Q: How does an antibody hold a surface where small nonpolar patches lie among charged side chains and exposed backbone? The target is a bacterial thioesterase, and the binder is an antibody Fv.

Target: MSDSLIVYKGVAHPELCDVMGHMTTRHYIAMFDDASYHFLYTVFGWSGEQAKTDNRGWADVKHVIEYQDEVAAGDLLELRANFVKVGNKSITVSYSMFNLAKNQLAATLESTSVYFDTLNRKAIPLTESMQAQAKPYL

Starting design: VH: EVQLVQSGAEVKKPGASVKVSCKASGYFFIFFFDHWVRQAPGQGLEWIGGILPVTGDTFYRRKFQGRVTMTADTSTSTVYMELSSLRSEDTAVYYCARGKVGPDFIAYWGQGTLVTVSS VL: DVQVTQSPSSLSASVGDRVTITCRSSESSNENEPRLSLSWYLHKPGKAPQLLIYEASYRFSGVPDRFSGSGSGTDFTLTISSLQPEDFATYYCQQSQNGQWTFGQGTKVEIK

Modelled complex:
Amino acid sequence: MSDSLIVYKGVAHPELCDVMGHMTTRHYIAMFDDASYHFLYTVFGWSGEQAKTDNRGWADVKHVIEYQDEVAAGDLLELRANFVKVGNKSITVSYSMFNLAKNQLAATLESTSVYFDTLNRKAIPLTESMQAQAKPYL
Amino acid sequence: EVQLVQSGAEVKKPGASVKVSCKASGYFFIFFFDHWVRQAPGQGLEWIGGILPVTGDTFYRRKFQGRVTMTADTSTSTVYMELSSLRSEDTAVYYCARGKVGPDFIAYWGQGTLVTVSS
Amino acid sequence: DVQVTQSPSSLSASVGDRVTITCRSSESSNENEPRLSLSWYLHKPGKAPQLLIYEASYRFSGVPDRFSGSGSGTDFTLTISSLQPEDFATYYCQQSQNGQWTFGQGTKVEIK
């Protein structure tokens, strides 16, 4: 049995919002991107340092975003993530953006990412230790 | 630098159990995959199993399934291997070793613990 | 279980010689990329094993340039281009697959 992970907490600061006081879509996407780094670190210990030292990275190949509700200036956001699928060379992860003050789902992202060798620029299988570490989070 | 320090040599009789400890120091990256590997006299290296200390999940070579138990205490950065129902062929030097989640190679090794099973 | 076979089991060589050790896996790791799970280690009596090569061809930090690895499919080699006095040791290849880490039988490199 797996539960979703909290992978990012954000604030819709006024500078992230348009003249109507609503967070713009690029900042939804920016927060999802930040959440994906925290997810990869929480599950695999991967960060930008590993891209440099181990020549291993992740390439996003598909995003499906649904915007469910507006986010107003000053709203508090909690992003959660769970695996949809762990494949041989890829993962599919579902992210949910919750507006805590409104107790509502603001947006979702389903993301498919491919594991790759950054030196040889080639998709590669997840390693045995990565498959093992992902298991409790399925 | 990462250092792995193992408990001292043990002498056991057949049928007994042994528990070897391995304490890590010098560096913390919490996503480890820790291994136990042994070498009997005149033999090569033999993987016994491994543990993910953060989750406690264990993976044993089938030969040792039922006789080996691996545990971790993350508060003291120590992993343990217990081997039961000892036989004379279990006489070996036992190494703990540390990898990280991601690459599957085994970068850091303890000094080894001699376990002697005398009949 | 995955089996990993090394050859030769031992060899004699002199300082300065070129040494080649081979390793064959009975099954591929992660189906299409067995090189990604293949490593080489050096082991001297009374000392801990030392990682030399990972992912078939990358030298681990601090490993001298005289050590190199190559191979594809199920066949891999470790080469020592010019043997030094400190290189007399037993060498092991190792492959990870299906939750198992498997060492070859070892190759003992001895002074001639």

A: It has to cover nonpolar surface while finding partners for the polar groups it takes away from water. Structures and outcomes here are computed, not measured, with each effect drawn from comparing the scores of predicted interfaces. Binder residues are labelled heavy or light and numbered sequentially along each chain. Every step starts from the best design so far, the parent.

Q: What happens with heavy F59W and light Y58N?

A: Heavy Phe59 rests against target Ala132, while light Tyr58 touches target Leu119 and hydrogen-bonds to target Asn120. The pair is inferior by the score, so the parent stays. The variant has no reliable predicted pose, leaving it unclear which change does the harm.

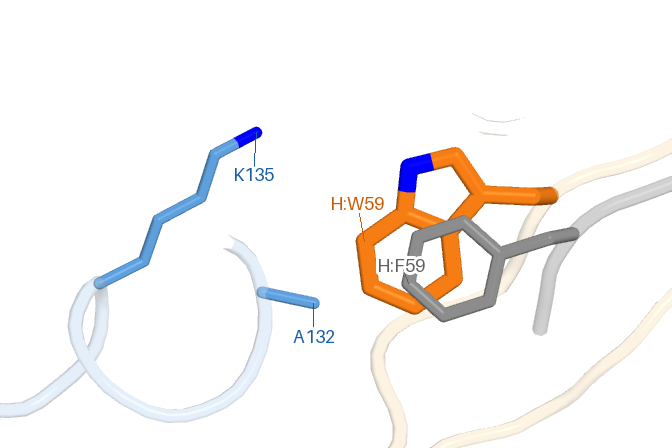
Heavy F59W near target Ala132 and Lys135, with the old side chain gray, the new one orange and target residues blue. Only one of the repeated predictions is pictured each time, with dashes for its possible hydrogen bonds; the text counts only contacts that most of the models share.

Q: And heavy D57Y?

A: Heavy Asp57, in CDR-H2, only grazes target Pro136. By the score, tyrosine is superior, and this becomes the parent. It lies against Ala132 and Lys135 on a target helix and hydrogen-bonds to that lysine. The ring probably covers nonpolar surface that a short carboxylate cannot, although some CDR-H3 contacts are lost.

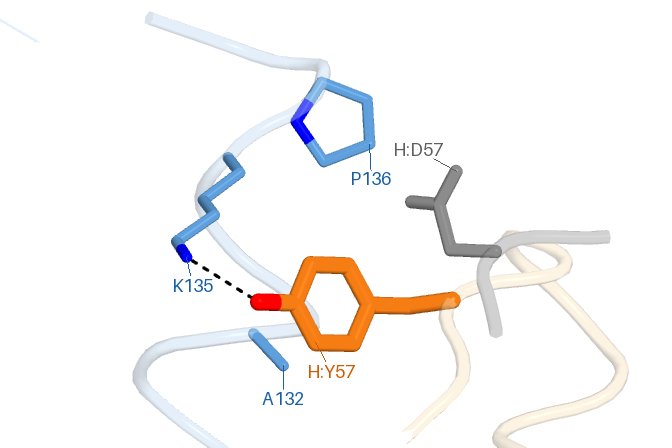
Heavy D57Y with target Ala132, Lys135 and Pro136.

Q: What does heavy D104G do?

A: In this parent, heavy Asp104 of CDR-H3 sits against target Thr127. The variant is far inferior by the score and is dropped. Its placement is too uncertain to give contacts. Aspartate may suit the start of the target helix, where backbone NH groups need acceptors, and glycine may also loosen the loop.

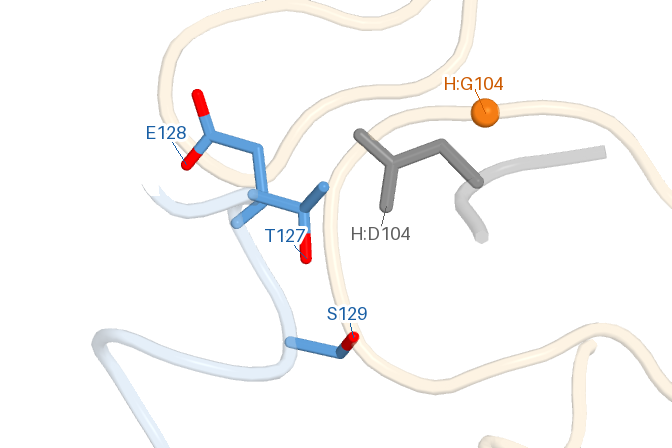
Heavy D104G, laid onto the parent's pose, with target Thr127, Glu128 and Ser129.

Q: How about heavy F31H/L52V/P103K with light N32D?

A: Heavy Phe31 contacts target Tyr41, Thr42, Phe44 and Gly45, and heavy Leu52 contacts target Ser129, Ala132 and Gln133. Heavy Pro103 brushes target Asp54, and light Asn32 meets target Pro125. The combination is superior by the score, and all four changes carry forward.

Heavy His31 keeps much of the packing, hydrogen-bonds to the backbone of target Tyr41 and Thr42, and bonds through its own backbone to target Gln133. Heavy Val52 still covers target Ala132 and Gln133. Heavy Lys103 lies against target Asp54, though near the like charge of target Arg56, and light Asp32 forms a salt bridge with target Lys89. The new polar pairings plausibly help, but no single change can be credited.

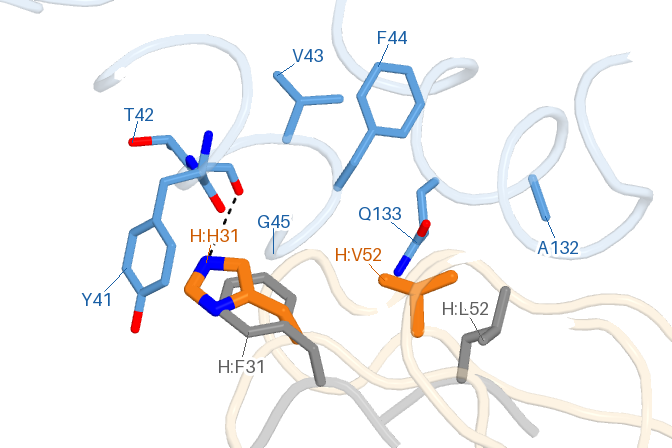
Heavy F31H/L52V with target Tyr41 through Gly45, Ala132 and Gln133.

Q: What comes of heavy G102M?

A: Heavy Gly102 makes only faint contact with target Tyr115, Thr127 and Met130. Methionine proves inferior by the score, so glycine stays. The new side chain reaches target Trp46, Arg56 and Tyr115, and its backbone hydrogen-bonds to that tyrosine. These gains do not explain the result; perhaps the loop needs a shape that glycine adopts more easily.

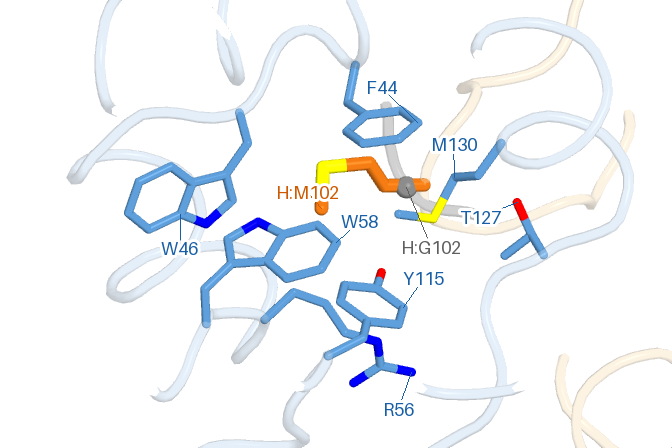
Heavy G102M among target residues including Trp46, Arg56 and Tyr115.

Q: And heavy F33V together with light N98K?

A: Heavy Phe33 leans on target Ser129 and Ala132, and the backbone of light Asn98 hydrogen-bonds to target Glu128. This step yields a new parent, superior by the score. Heavy Val33 touches target Ser129 and Gln133, light Lys98 keeps the backbone bond, and heavy His31 picks up target Phe44. Valine may fit the helix better, or lysine may complement the nearby glutamate, but the two effects cannot be separated.

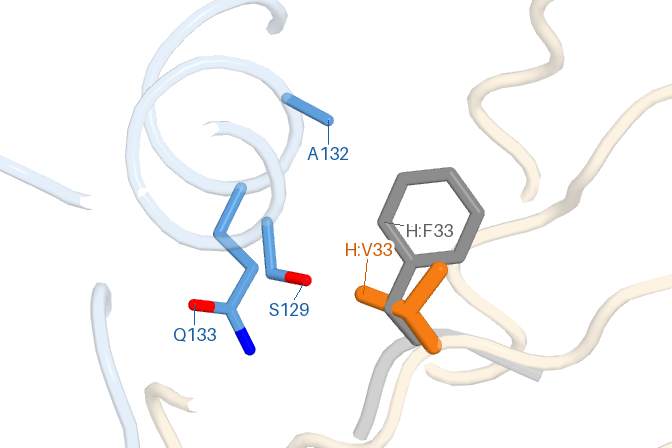
Heavy F33V with target Ser129, Ala132 and Gln133.

Q: How does heavy V52H/D104N fare?

A: Heavy Val52 covers target Ala132 and Gln133. Heavy Asp104 now touches target Thr127 and Glu128, and hydrogen-bonds to the backbone of target Glu128 and Ser129 and to that serine's side chain. The score rates the variant far inferior, and it is set aside.

Heavy His52 keeps only target Gln133, heavy Asn104 keeps only target Thr127, and heavy His31 loses its bonds to the target backbone. A neutral amide probably caps the helix less well than a carboxylate, though the histidine may share the blame.

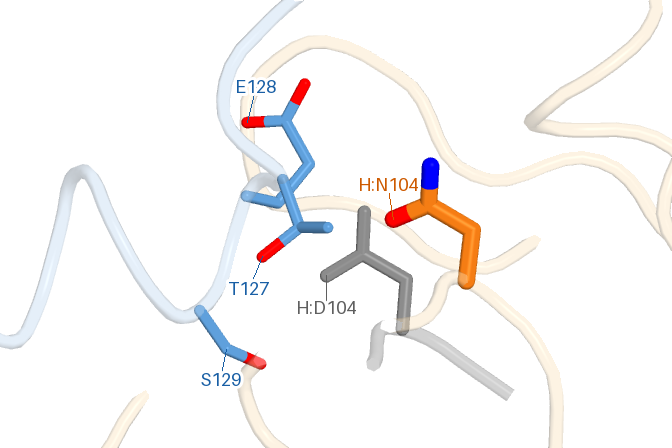
Heavy D104N with target Thr127, Glu128 and Ser129.

Q: What about heavy G102M on the current parent?

A: Heavy Gly102 still just skims target Tyr115, Thr127 and Met130. Again the change is inferior by the score and is not kept. Methionine now contacts target Phe44, Trp46 and Tyr115, while heavy Val101 trades target Gly45 and Gln50 for Thr127, Met130 and Gln133. That shift suggests the loop must rearrange to house a side chain.

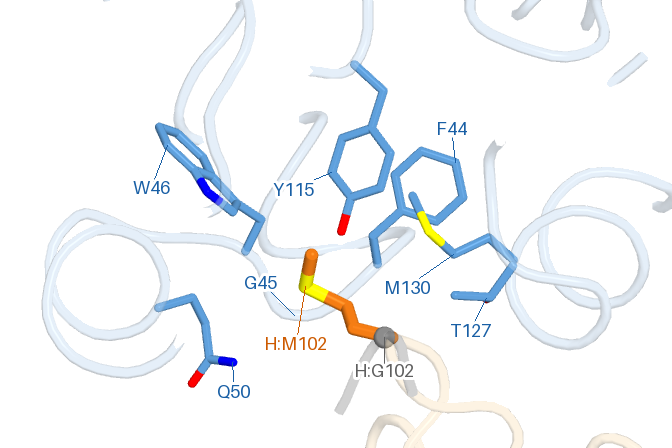
Heavy G102M among target residues including Phe44, Trp46, Gln50 and Tyr115.

Q: And heavy V52N alone?

A: Heavy Val52 sits against target Ala132 and Gln133. Asparagine is far inferior by the score, so valine remains. The amide hydrogen-bonds to target Gln133 but leaves Ala132, while heavy Val33 loses target Ser129 and heavy Thr55 loses target Pro136. Leucine and valine both cover the alanine, whereas histidine and asparagine do not, so nonpolar packing seems to matter more here than an added hydrogen bond.

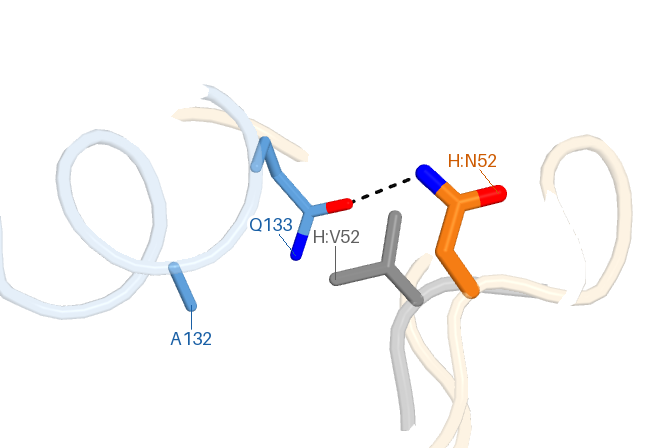
Heavy V52N with target Ala132 and Gln133.

Q: What follows from light Q97L?

A: Light Gln97, in CDR-L3, scarcely reaches target Glu128. The two designs are about level by the score, and the parent is retained. Leucine makes equally little contact, and light Ser96 and heavy His31 lose some packing. This side chain probably contributes little to the interface.

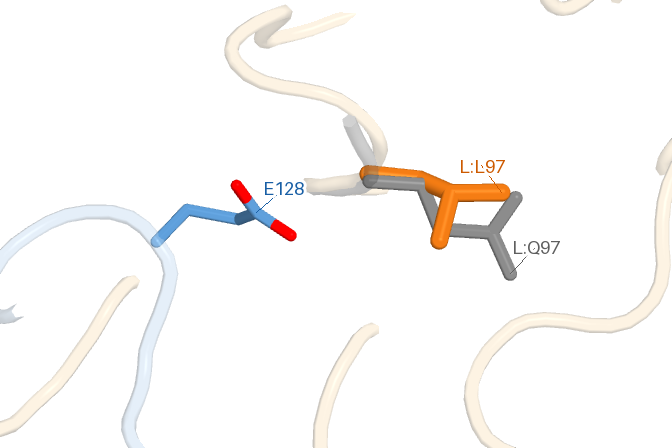
Light Q97L beside target Glu128.

Q: What if heavy G102M comes with light P34Y?

A: Heavy Gly102 lightly touches target Tyr115, Thr127 and Met130, and light Pro34 has no lasting target contact. Inferior by the score, this pair is also left behind. Methionine again meets target Phe44, Trp46 and Tyr115, light Tyr34 finds no steady partner, and light Asp32 loses its salt bridge to target Lys89. The result matches methionine alone, so the tyrosine offers no evident rescue.

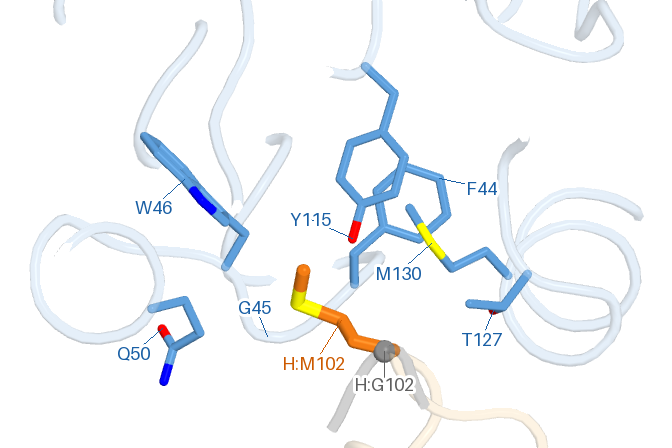
Heavy G102M with target residues including Phe44, Trp46, Tyr115 and Met130.

Q: How about heavy H31Q/V101Y with light Q97K/W101L?

A: Heavy His31 bonds to the backbone of target Tyr41 and Thr42 and to target Gln133, and rests on target Thr42, Phe44 and Gly45. Heavy Val101 contacts target Gly45 and Gln50. Light Gln97 grazes target Glu128, and light Trp101 covers target Glu128 and Ser129. Together the changes are far inferior by the score, and none is kept.

Heavy Gln31 retains the bond to target Thr42 but not Tyr41, and packs against target Val43 and Gln133. Light Leu101 has no steady contact, while heavy Tyr101 and light Lys97 touch what their predecessors did. Losing the histidine and tryptophan contacts is a plausible cause, though neither is isolated.

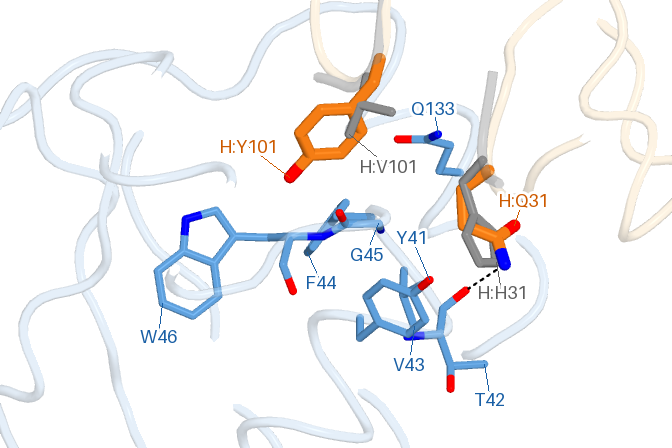
Heavy H31Q/V101Y with target Tyr41 through Trp46 and Gln133.

Q: What does heavy Y57E do?

A: Heavy Tyr57 spans target Ala132, Lys135 and Pro136. By the score, glutamate is far inferior, so tyrosine stays. Glutamate forms a salt bridge with target Lys135 but gives up the alanine and proline. As the earlier aspartate also suggests, an acid here seems a poor substitute for a broad ring.

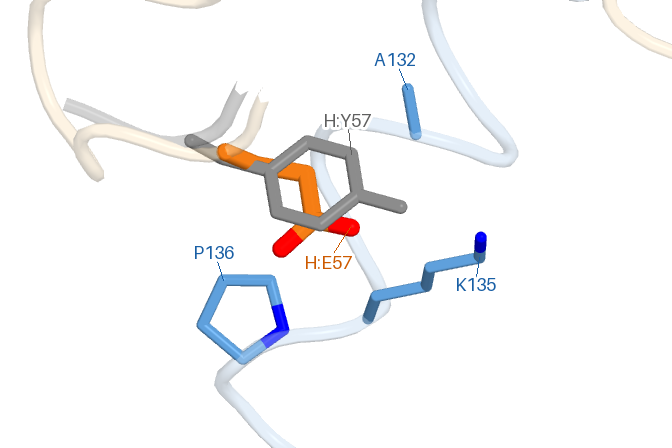
Heavy Y57E with target Ala132, Lys135 and Pro136.

Q: And light R35Y?

A: Light Arg35 lies close to target Lys122, another positive charge. The change comes out inferior by the score, and the parent stands. Tyrosine removes the apparent repulsion but makes no steady target contact. The contacts do not explain the loss; arginine might help organize its own acidic loop.

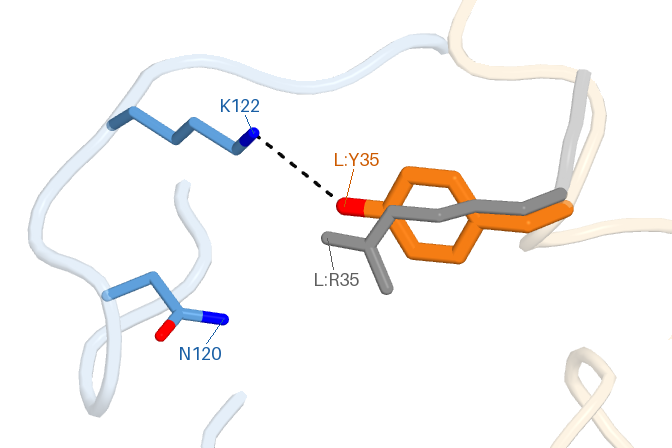
Light R35Y with target Asn120 and Lys122.

Q: Where does that leave the design?

A: The best overall carries heavy F31H/F33V/L52V/D57Y/P103K and light N32D/N98K. It is far superior to the start by the score, and its interface is predicted with confidence.

Final design: VH: EVQLVQSGAEVKKPGASVKVSCKASGYFFIHFVDHWVRQAPGQGLEWIGGIVPVTGYTFYRRKFQGRVTMTADTSTSTVYMELSSLRSEDTAVYYCARGKVGKDFIAYWGQGTLVTVSS VL: DVQVTQSPSSLSASVGDRVTITCRSSESSNEDEPRLSLSWYLHKPGKAPQLLIYEASYRFSGVPDRFSGSGSGTDFTLTISSLQPEDFATYYCQQSQKGQWTFGQGTKVEIK

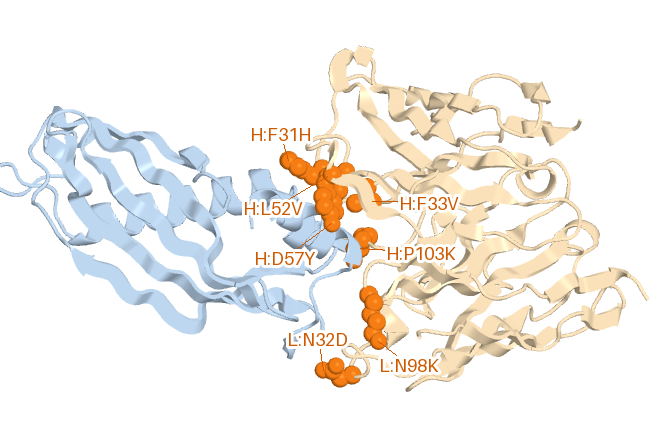
The whole final complex, with the target pale blue, the binder pale orange and side chains that differ from the start as orange spheres.

Q: What does this target want from a binder?

A: The predictions favor nonpolar cover along the target helix from Ser129 to Pro136, with a compact aliphatic residue at heavy position 52 and an aromatic ring at heavy 57. They also favor aspartate at heavy 104 to accept hydrogen bonds at that helix's start, and glycine at heavy 102.

With less certainty, because the changes come in groups, they favor heavy His31 against the target backbone, heavy Val33 on the helix and light Trp101 over target Glu128 and Ser129. In the model, light Asp32, Glu33 and Glu55 pair with target Lys89, Lys122 and Arg56, respectively.

They disfavor polar residues at heavy 52, acids at heavy 57, methionine at heavy 102, loss of the heavy 104 carboxylate and tyrosine in place of light Arg35. An added hydrogen bond or salt bridge need not improve predicted binding when it costs packing on the helix.